The target is an ankyrin repeat region protein from Onchocercidae, possibly a single domain of it: MDKTQDAGLYEKQFLLSAERGDLESVRKLLEIYKSTRAFNINCLDPLRRSALHIAIENGNIELIELLLDYNIN

The starting binder is an antibody Fv: VH: QVQLVQSGAEVKKPGASVKVSCKASGYTFTSYWMVWVRQAPGQGLEWMGDLNPKNGNTFYSENFKGRVTMTRDTSTSTVYMELSSLRSEDTAVYYCARLDLKILAIEHWGQGTLVTVSS VL: DIQMTQSPSSLSASVGDRVTITCQASQDIDDVVSWYQQKPGKAPKLLIYYNSRLADGVPSRFSGSGSGQDYTLTISSLQPEDFATYYCLQNGMAHHTFGQGTKLEIK

A model of the two together, with the target as the first chain:
Amino acid sequence: MDKTQDAGLYEKQFLLSAERGDLESVRKLLEIYKSTRAFNINCLDPLRRSALHIAIENGNIELIELLLDYNIN
Amino acid sequence: QVQLVQSGAEVKKPGASVKVSCKASGYTFTSYWMVWVRQAPGQGLEWMGDLNPKNGNTFYSENFKGRVTMTRDTSTSTVYMELSSLRSEDTAVYYCARLDLKILAIEHWGQGTLVTVSS
Amino acid sequence: DIQMTQSPSSLSASVGDRVTITCQASQDIDDVVSWYQQKPGKAPKLLIYYNSRLADGVPSRFSGSGSGQDYTLTISSLQPEDFATYYCLQNGMAHHTFGQGTKLEIK
């Protein structure tokens, strides 16, 4: 991962991956968060939704479970 | 080298369907989302939808929902876009392209496929 | 869906000119904008991603700037190979949306 990656770019990758149900990409970003705290895992998209809100709205049970393992609100 | 090679030009009549293929090479096919973008003659670019090749999940533009189907074959590293109920305004060049999530942009594009719809 | 309003739709300029092209989003897109160059008969080419980051192999005379809803592509000293059509794209939100394009012609 590029060391010039900023928190905003991580947050946008995280939310888009959640919207699309890309669990592998979400998991990789959660591991970056766990090891570095480089971004806000409770960030909001332009529709004011967190990754967990998106998972619930989309009925994506597997994504909900993944996000709850990292204590996302 | 990353390459996206599309199927050849098509001529169709109104009401028909077209299926355009896009064969990927030079990278891990399942690691990047594929997008389809079209461009009518003399007009701008229009996003049609995304496909995640790892699981086959799709996300379509509302403008094409109900008429577009995107699929993939991981054994041949190929994505497909099928557009049904064709009209004259569907005459366009259709591009497949690779979305890079790490940069949130489209760096690699196919060469385009002209689909002409005429009576 | 987020609308991207690109201006101008066309412009004429001379080699050596400084050129600016703007995109206005219908809502805050928080820097998730990329810029593309397209020459006739060719696929688009990525110039700028994430508002201001230069893509590999793109000359440094290209730059992106802006924030919130308003974003700008600048060519600091126009070269003959820069005559093309330019598009902005927002692709970090629920739907991806292109601007309508700006055709840059030789004066």

Numbering runs sequentially along each chain shown. The site combines helical surface with neighboring loops. At one end, target Arg20 forms a salt bridge with heavy-chain Asp50, lies against heavy-chain Trp33 and Phe59, and hydrogen-bonds to light-chain His96. In the middle, heavy-chain Leu104 covers target Leu9, Lys12 and Gln13, with light-chain Tyr50 also on Leu9. Further along, light-chain Arg53 pairs with target Asp6.

Every structure and outcome here comes from computational prediction, with nothing measured. Each step applies swaps to the best design so far, the incumbent. Because the swaps come in pairs, an outcome belongs to the pair.

Should heavy-chain Leu101→Ile + light-chain Gly92→Asp be made, recognition of the target is predicted to deteriorate. In the incumbent, Leu101 rests on target Gln13 and Gly92 grazes target Leu16, but the variant cannot be placed reliably. Isoleucine branches closer to the backbone, and aspartate brings charge near a hydrophobic side chain, so either could spoil the fit.

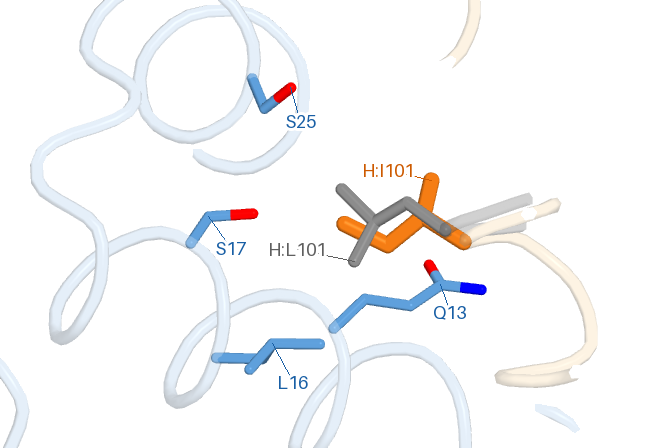
Heavy-chain Leu101→Ile near target Gln13 and Leu16, with the old side chain gray, the new one orange and target residues blue. These views use one predicted model apiece and draw its polar contacts as dashes; the text goes by what most predictions agree on, which may be fewer bonds.

Predicted binding after heavy-chain Lys54→Asn + Asp100→Glu is weaker. Lys54 forms a salt bridge with target Glu24, which a shorter, neutral asparagine cannot reproduce. Asp100 has no steady target contact, and with no dependable pose for the variant, its part is unknown.

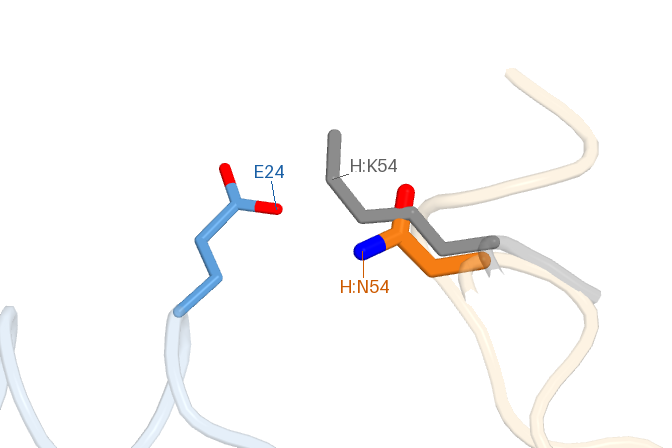
Heavy-chain Lys54→Asn near target Glu24, overlaid on the earlier pose.

For the heavy-chain Phe59→Leu + Leu104→Met variant, modelled binding deteriorates. The swaps take an aromatic face away from target Arg20 and put a more flexible side chain where leucine covers target Leu9, Lys12 and Gln13. Looser packing is plausible, although the variant's placement is uncertain.

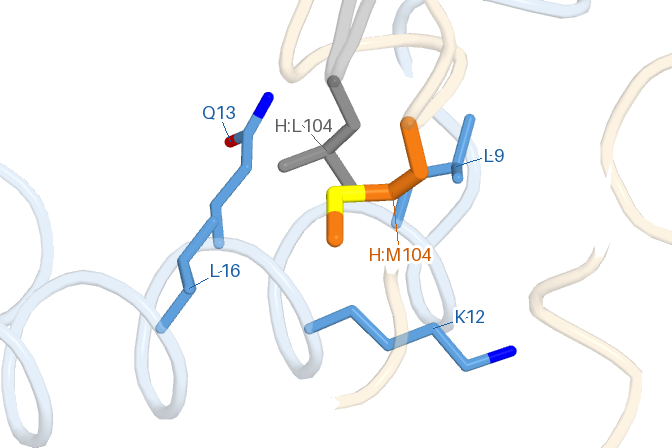
Heavy-chain Leu104→Met with target Leu9, Lys12, Gln13 and Leu16.

The binder bearing heavy-chain Asp50→Gly + light-chain Arg53→His is expected to stick less well than the incumbent. Both original residues make salt bridges, to target Arg20 and Asp6 respectively. Glycine and a mostly neutral histidine are poor substitutes for those charges, which may be why no convincing complex emerges.

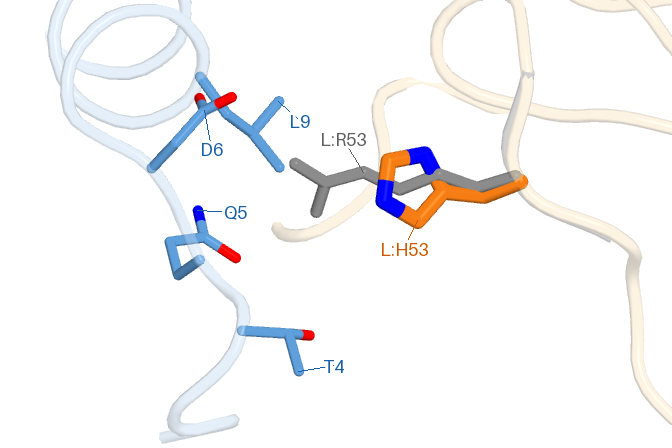
Light-chain Arg53→His near target Thr4 and Asp6, overlaid on the earlier pose.

With heavy-chain Asp50→Leu + Phe59→Leu, recognition is predicted to decline. The new contacts are unresolved, but the old ones both involve target Arg20. An arginine is well served by a carboxylate and an aromatic ring, and leucine offers neither.

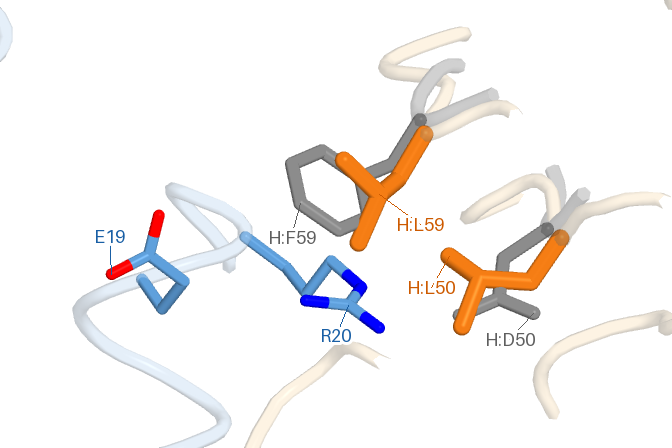
Heavy-chain Asp50→Leu + Phe59→Leu near target Glu19 and Arg20, overlaid on the earlier pose.

Computed binding after light-chain Ala55→Glu + His96→Lys is much stronger, and this variant becomes the incumbent. Where Ala55 has no steady contact, Glu55 forms a salt bridge with target Lys3, against which heavy-chain Ile103 now also settles. Lys96, however, trades a hydrogen bond to target Arg20 for a like charge nearby, and heavy-chain Lys54 loses target Glu24. The new hold on Lys3 may outweigh these apparent costs. The contacts show no obvious benefit from Lys96 itself.

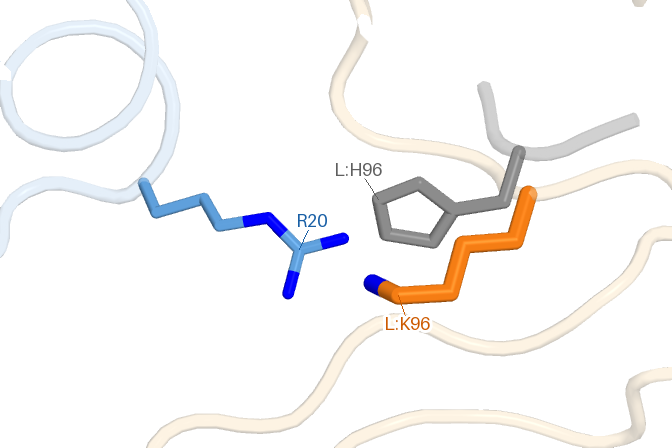
Light-chain His96→Lys beside target Arg20.

For heavy-chain Lys102→Arg + light-chain Tyr50→Thr, predicted binding deteriorates sharply. Lys102 hydrogen-bonds to target Gln5 and Gln13 through its backbone, which arginine could in principle also do. Tyr50 covers target Leu9, and threonine may be too small for that job. No trustworthy pose is available to check either idea.

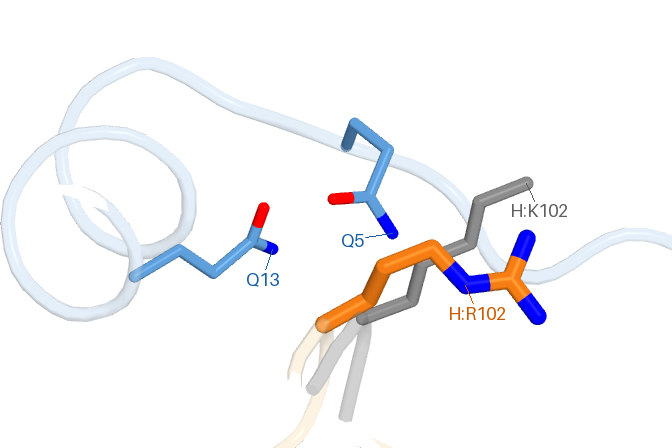
Heavy-chain Lys102→Arg near target Gln5 and Gln13, overlaid on the earlier pose.

The binder carrying heavy-chain Trp33→Phe + light-chain Lys96→His is expected to hold the target far less well than the incumbent. Trp33 lies against target Arg20 and hydrogen-bonds to target Asp22, whereas phenylalanine has no side-chain donor. Restoring His96 should ease the like-charge encounter with Arg20, yet the variant finds no well-defined pose. Either the indole matters, or Lys96 contributes more than its contacts suggest, or both.

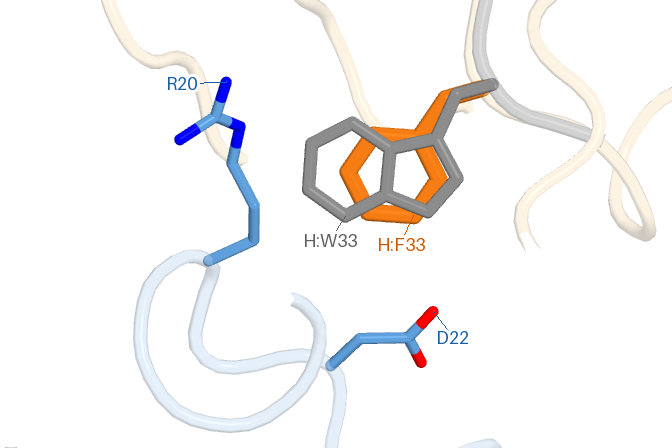
Heavy-chain Trp33→Phe with target Arg20 and Asp22.

Should light-chain Asp28→Asn + Tyr50→Asn be made, modelled recognition falls steeply. Asp28 only brushes target Pro46, while Tyr50 sits on target Leu9. The variant's geometry is uncertain, but as with threonine, a small polar residue seems a poor replacement for a ring over a hydrophobic patch.

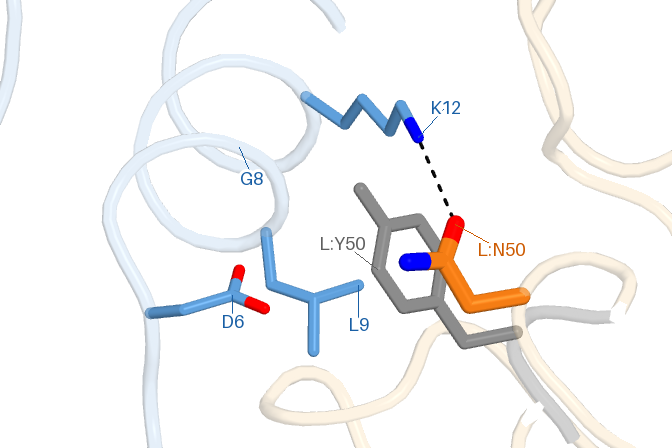
Light-chain Tyr50→Asn with target Asp6, Gly8, Leu9 and Lys12.

Predicted binding after heavy-chain Asn52→Leu + Asn57→Leu is much weaker. Asn52 makes only glancing contact with target Asp22, as does Asn57 with target Arg20 and Gly21, and the variant has no settled placement. Such slight contacts do not explain the loss. The leucines may disturb the binder loop or suit its polar surroundings poorly.

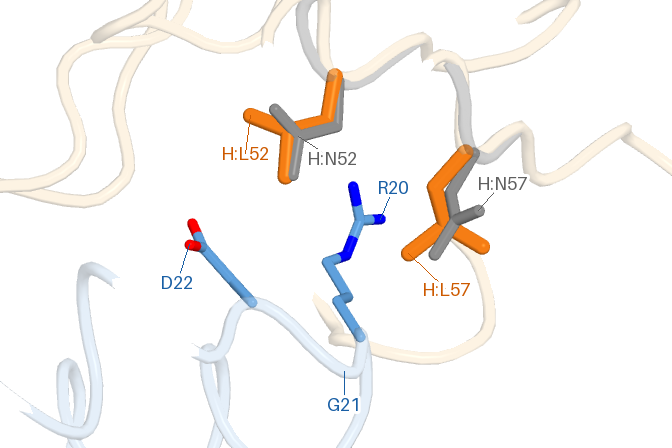
Heavy-chain Asn52→Leu + Asn57→Leu near target Arg20, Gly21 and Asp22, overlaid on the earlier pose.

For the heavy-chain Leu99→Glu + Leu101→Ser variant, modelled binding improves greatly, and both swaps join the incumbent. Leu99 has no steady target contact, but Glu99 forms a salt bridge with target Arg20, alongside heavy-chain Asp50. Ser101 gives up most of leucine's contact with target Gln13. The added acid is the likelier explanation, and it might also offset light-chain Lys96 near the same arginine, although this step does not isolate it.

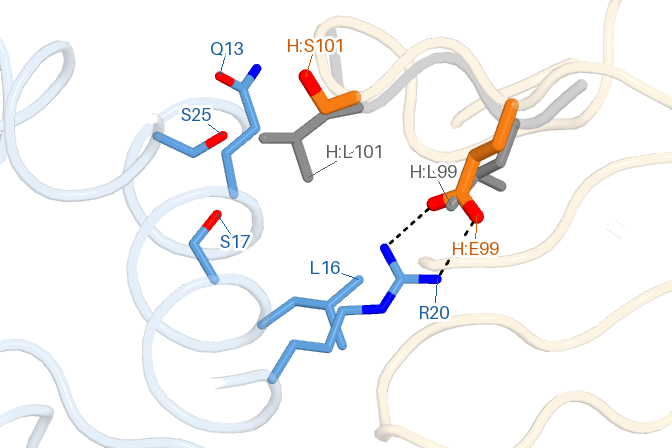
Heavy-chain Leu99→Glu + Leu101→Ser with target Gln13, Leu16 and Arg20.

The binder bearing heavy-chain Trp33→Gln + Asn52→Glu is predicted to stick far less well than the new incumbent. Gln33 keeps the hydrogen bond to target Asp22 but loses tryptophan's packing there and on target Arg20. Glu52 presses a like charge against Asp22, and heavy-chain Asp50 loses its salt bridge. Gains elsewhere, including a hydrogen bond from light-chain Asn91 to Arg20, apparently cannot repay the lost packing and poorer charge matching.

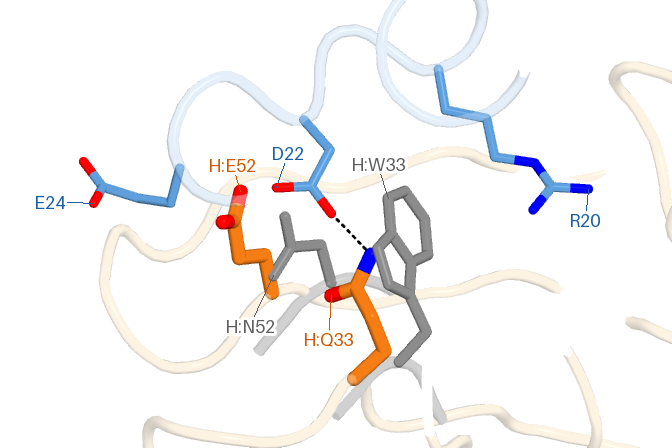
Heavy-chain Trp33→Gln + Asn52→Glu with target Arg20, Asp22 and Glu24.

Should heavy-chain Lys102→Asp + light-chain Asn91→His be made, recognition is expected to stay about the same, so the incumbent remains. Asp102 preserves the backbone hydrogen bonds to target Gln5 and Gln13 and adds a salt bridge to target Lys28. His91 turns a faint touch on target Leu16 into packing and hydrogen-bonds to target Arg20. Further contacts appear elsewhere, yet bring no net gain, perhaps because burying polar groups costs as much as it returns.

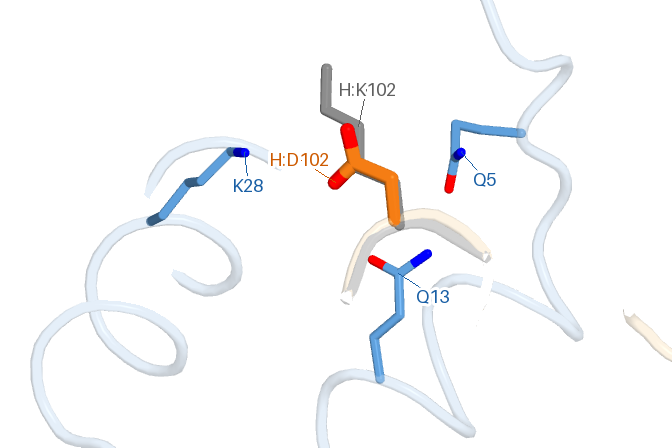
Heavy-chain Lys102→Asp with target Gln5, Gln13 and Lys28.

Computed binding after heavy-chain Asp50→Leu + light-chain Tyr49→Gly is much weaker. Leu50 scarcely reaches target Arg20, where aspartate makes a salt bridge. Gly49 removes a framework ring from target Lys3, and light-chain Glu55 loses its salt bridge to that lysine. Heavy-chain contacts with target Gln5 and Gln13 also thin out, suggesting damage across the site.

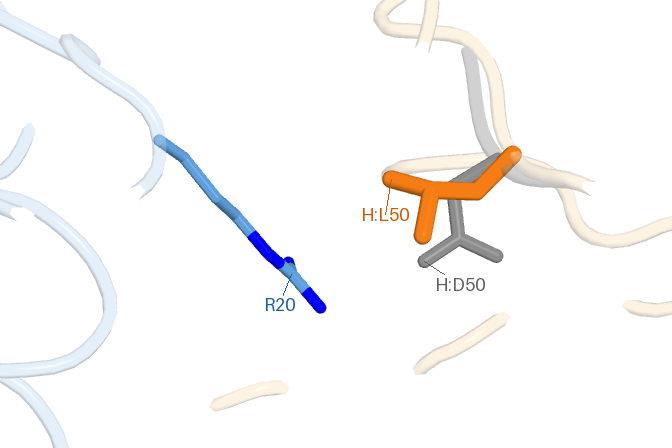
Heavy-chain Asp50→Leu beside target Arg20.

For heavy-chain Lys102→His + light-chain Arg53→Ala, predicted binding deteriorates greatly. His102 keeps the backbone hydrogen bond to target Gln13 but loses the one to Gln5. Ala53 gives up both the salt bridge to target Asp6 and the hydrogen bond to the backbone of target Thr4. Together, the swaps seem to loosen the hold on the target's N-terminal loop.

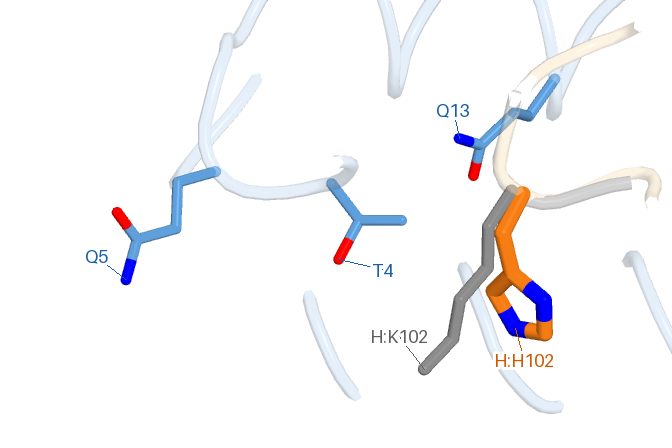
Heavy-chain Lys102→His with target Thr4, Gln5 and Gln13.

The binder carrying heavy-chain Glu99→Pro + Lys102→Val is expected to hold on far less well than the incumbent. Pro99 forfeits the salt bridge to target Arg20. Val102 exchanges backbone hydrogen bonds for packing against target Gln5, Leu9 and Gln13, and light-chain Tyr50 loses its hydrogen bond to the Leu9 backbone. A new salt bridge from heavy-chain Glu107 to target Lys3 does not compensate. This fits an important role for Glu99, though proline and valine may also reshape the loop.

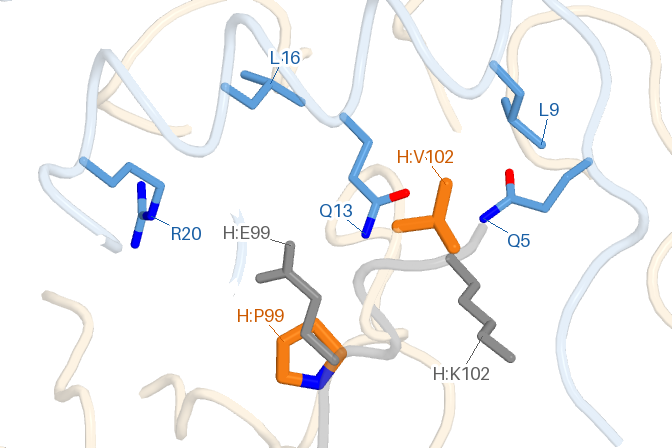
Heavy-chain Glu99→Pro + Lys102→Val with target Gln5, Leu9, Gln13 and Arg20.

With heavy-chain Asn52→Tyr + Lys102→Arg, recognition is predicted to decline sharply. Tyr52 makes fuller contact with target Asp22 than asparagine does, and Arg102 retains the backbone hydrogen bonds to target Gln5 and Gln13. The contacts leave this result unexplained.

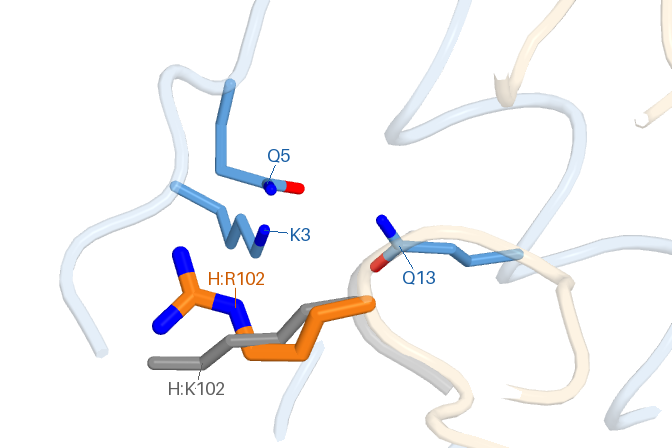
Heavy-chain Lys102→Arg with target Lys3, Gln5 and Gln13.

Modelled binding after light-chain Asp30→Met + Lys96→Trp is much weaker. Met30 keeps contact with target Lys12 and Pro46 and adds target Asp45, while Trp96 removes the like charge near target Arg20 and only skims that residue. These changes, like the contacts gained elsewhere, look harmless and do not account for the drop. Losing an acid near Lys12, or crowding by tryptophan, is a possible cause.

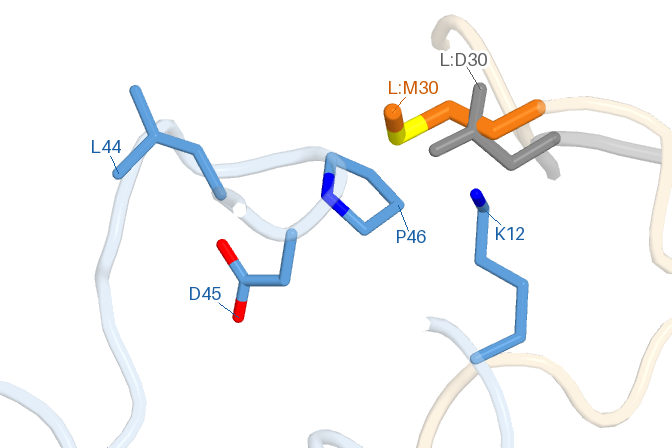
Light-chain Asp30→Met with target Lys12, Asp45 and Pro46.

The best design overall carries heavy-chain Leu99→Glu + Leu101→Ser and light-chain Ala55→Glu + His96→Lys. It is predicted to bind far better than the start, and its interface is modelled with confidence.

Its sequence is: VH: QVQLVQSGAEVKKPGASVKVSCKASGYTFTSYWMVWVRQAPGQGLEWMGDLNPKNGNTFYSENFKGRVTMTRDTSTSTVYMELSSLRSEDTAVYYCAREDSKILAIEHWGQGTLVTVSS VL: DIQMTQSPSSLSASVGDRVTITCQASQDIDDVVSWYQQKPGKAPKLLIYYNSRLEDGVPSRFSGSGSGQDYTLTISSLQPEDFATYYCLQNGMAHKTFGQGTKLEIK

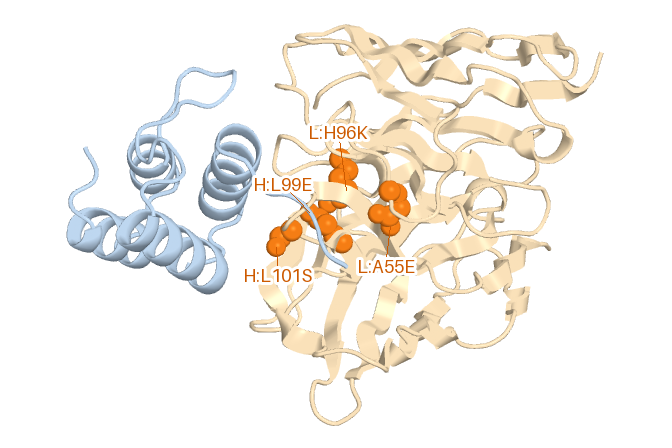
The whole final complex, with the target pale blue, the binder pale orange and side chains that differ from the start as orange spheres.

The predictions favor a binder that meets target Arg20 with acids and aromatic rings: heavy-chain Asp50 and Glu99 for salt bridges, and heavy-chain Trp33 and Phe59 for packing, with the tryptophan also hydrogen-bonding to target Asp22. They also favor matching the charges of the target's N-terminal loop, with light-chain Glu55 on Lys3 and light-chain Arg53 on Asp6. Light-chain Tyr49 and heavy-chain Ile103 supply nonpolar bulk against that same lysine.

Between these regions, the favored design covers target Leu9 with an aromatic at light-chain 50 and a leucine at heavy-chain 104. Heavy-chain 102 works through its backbone. Lysine serves there and aspartate is tolerated in one pairing, while variants containing arginine, histidine or valine fare much worse. Light-chain Lys96 is worth retaining despite its awkward charge, since neither variant that replaces it comes out ahead.

With the caution that no swap is tested alone, the predictions argue against neutralizing the salt bridges to target Arg20 and Asp6, shrinking the interface aromatics, or placing a bulky or acidic residue at heavy-chain 52 beside target Asp22. Extra contacts alone are not enough. Both predicted gains come when a previously idle binder position gains a glutamate within reach of a positive charge on the target.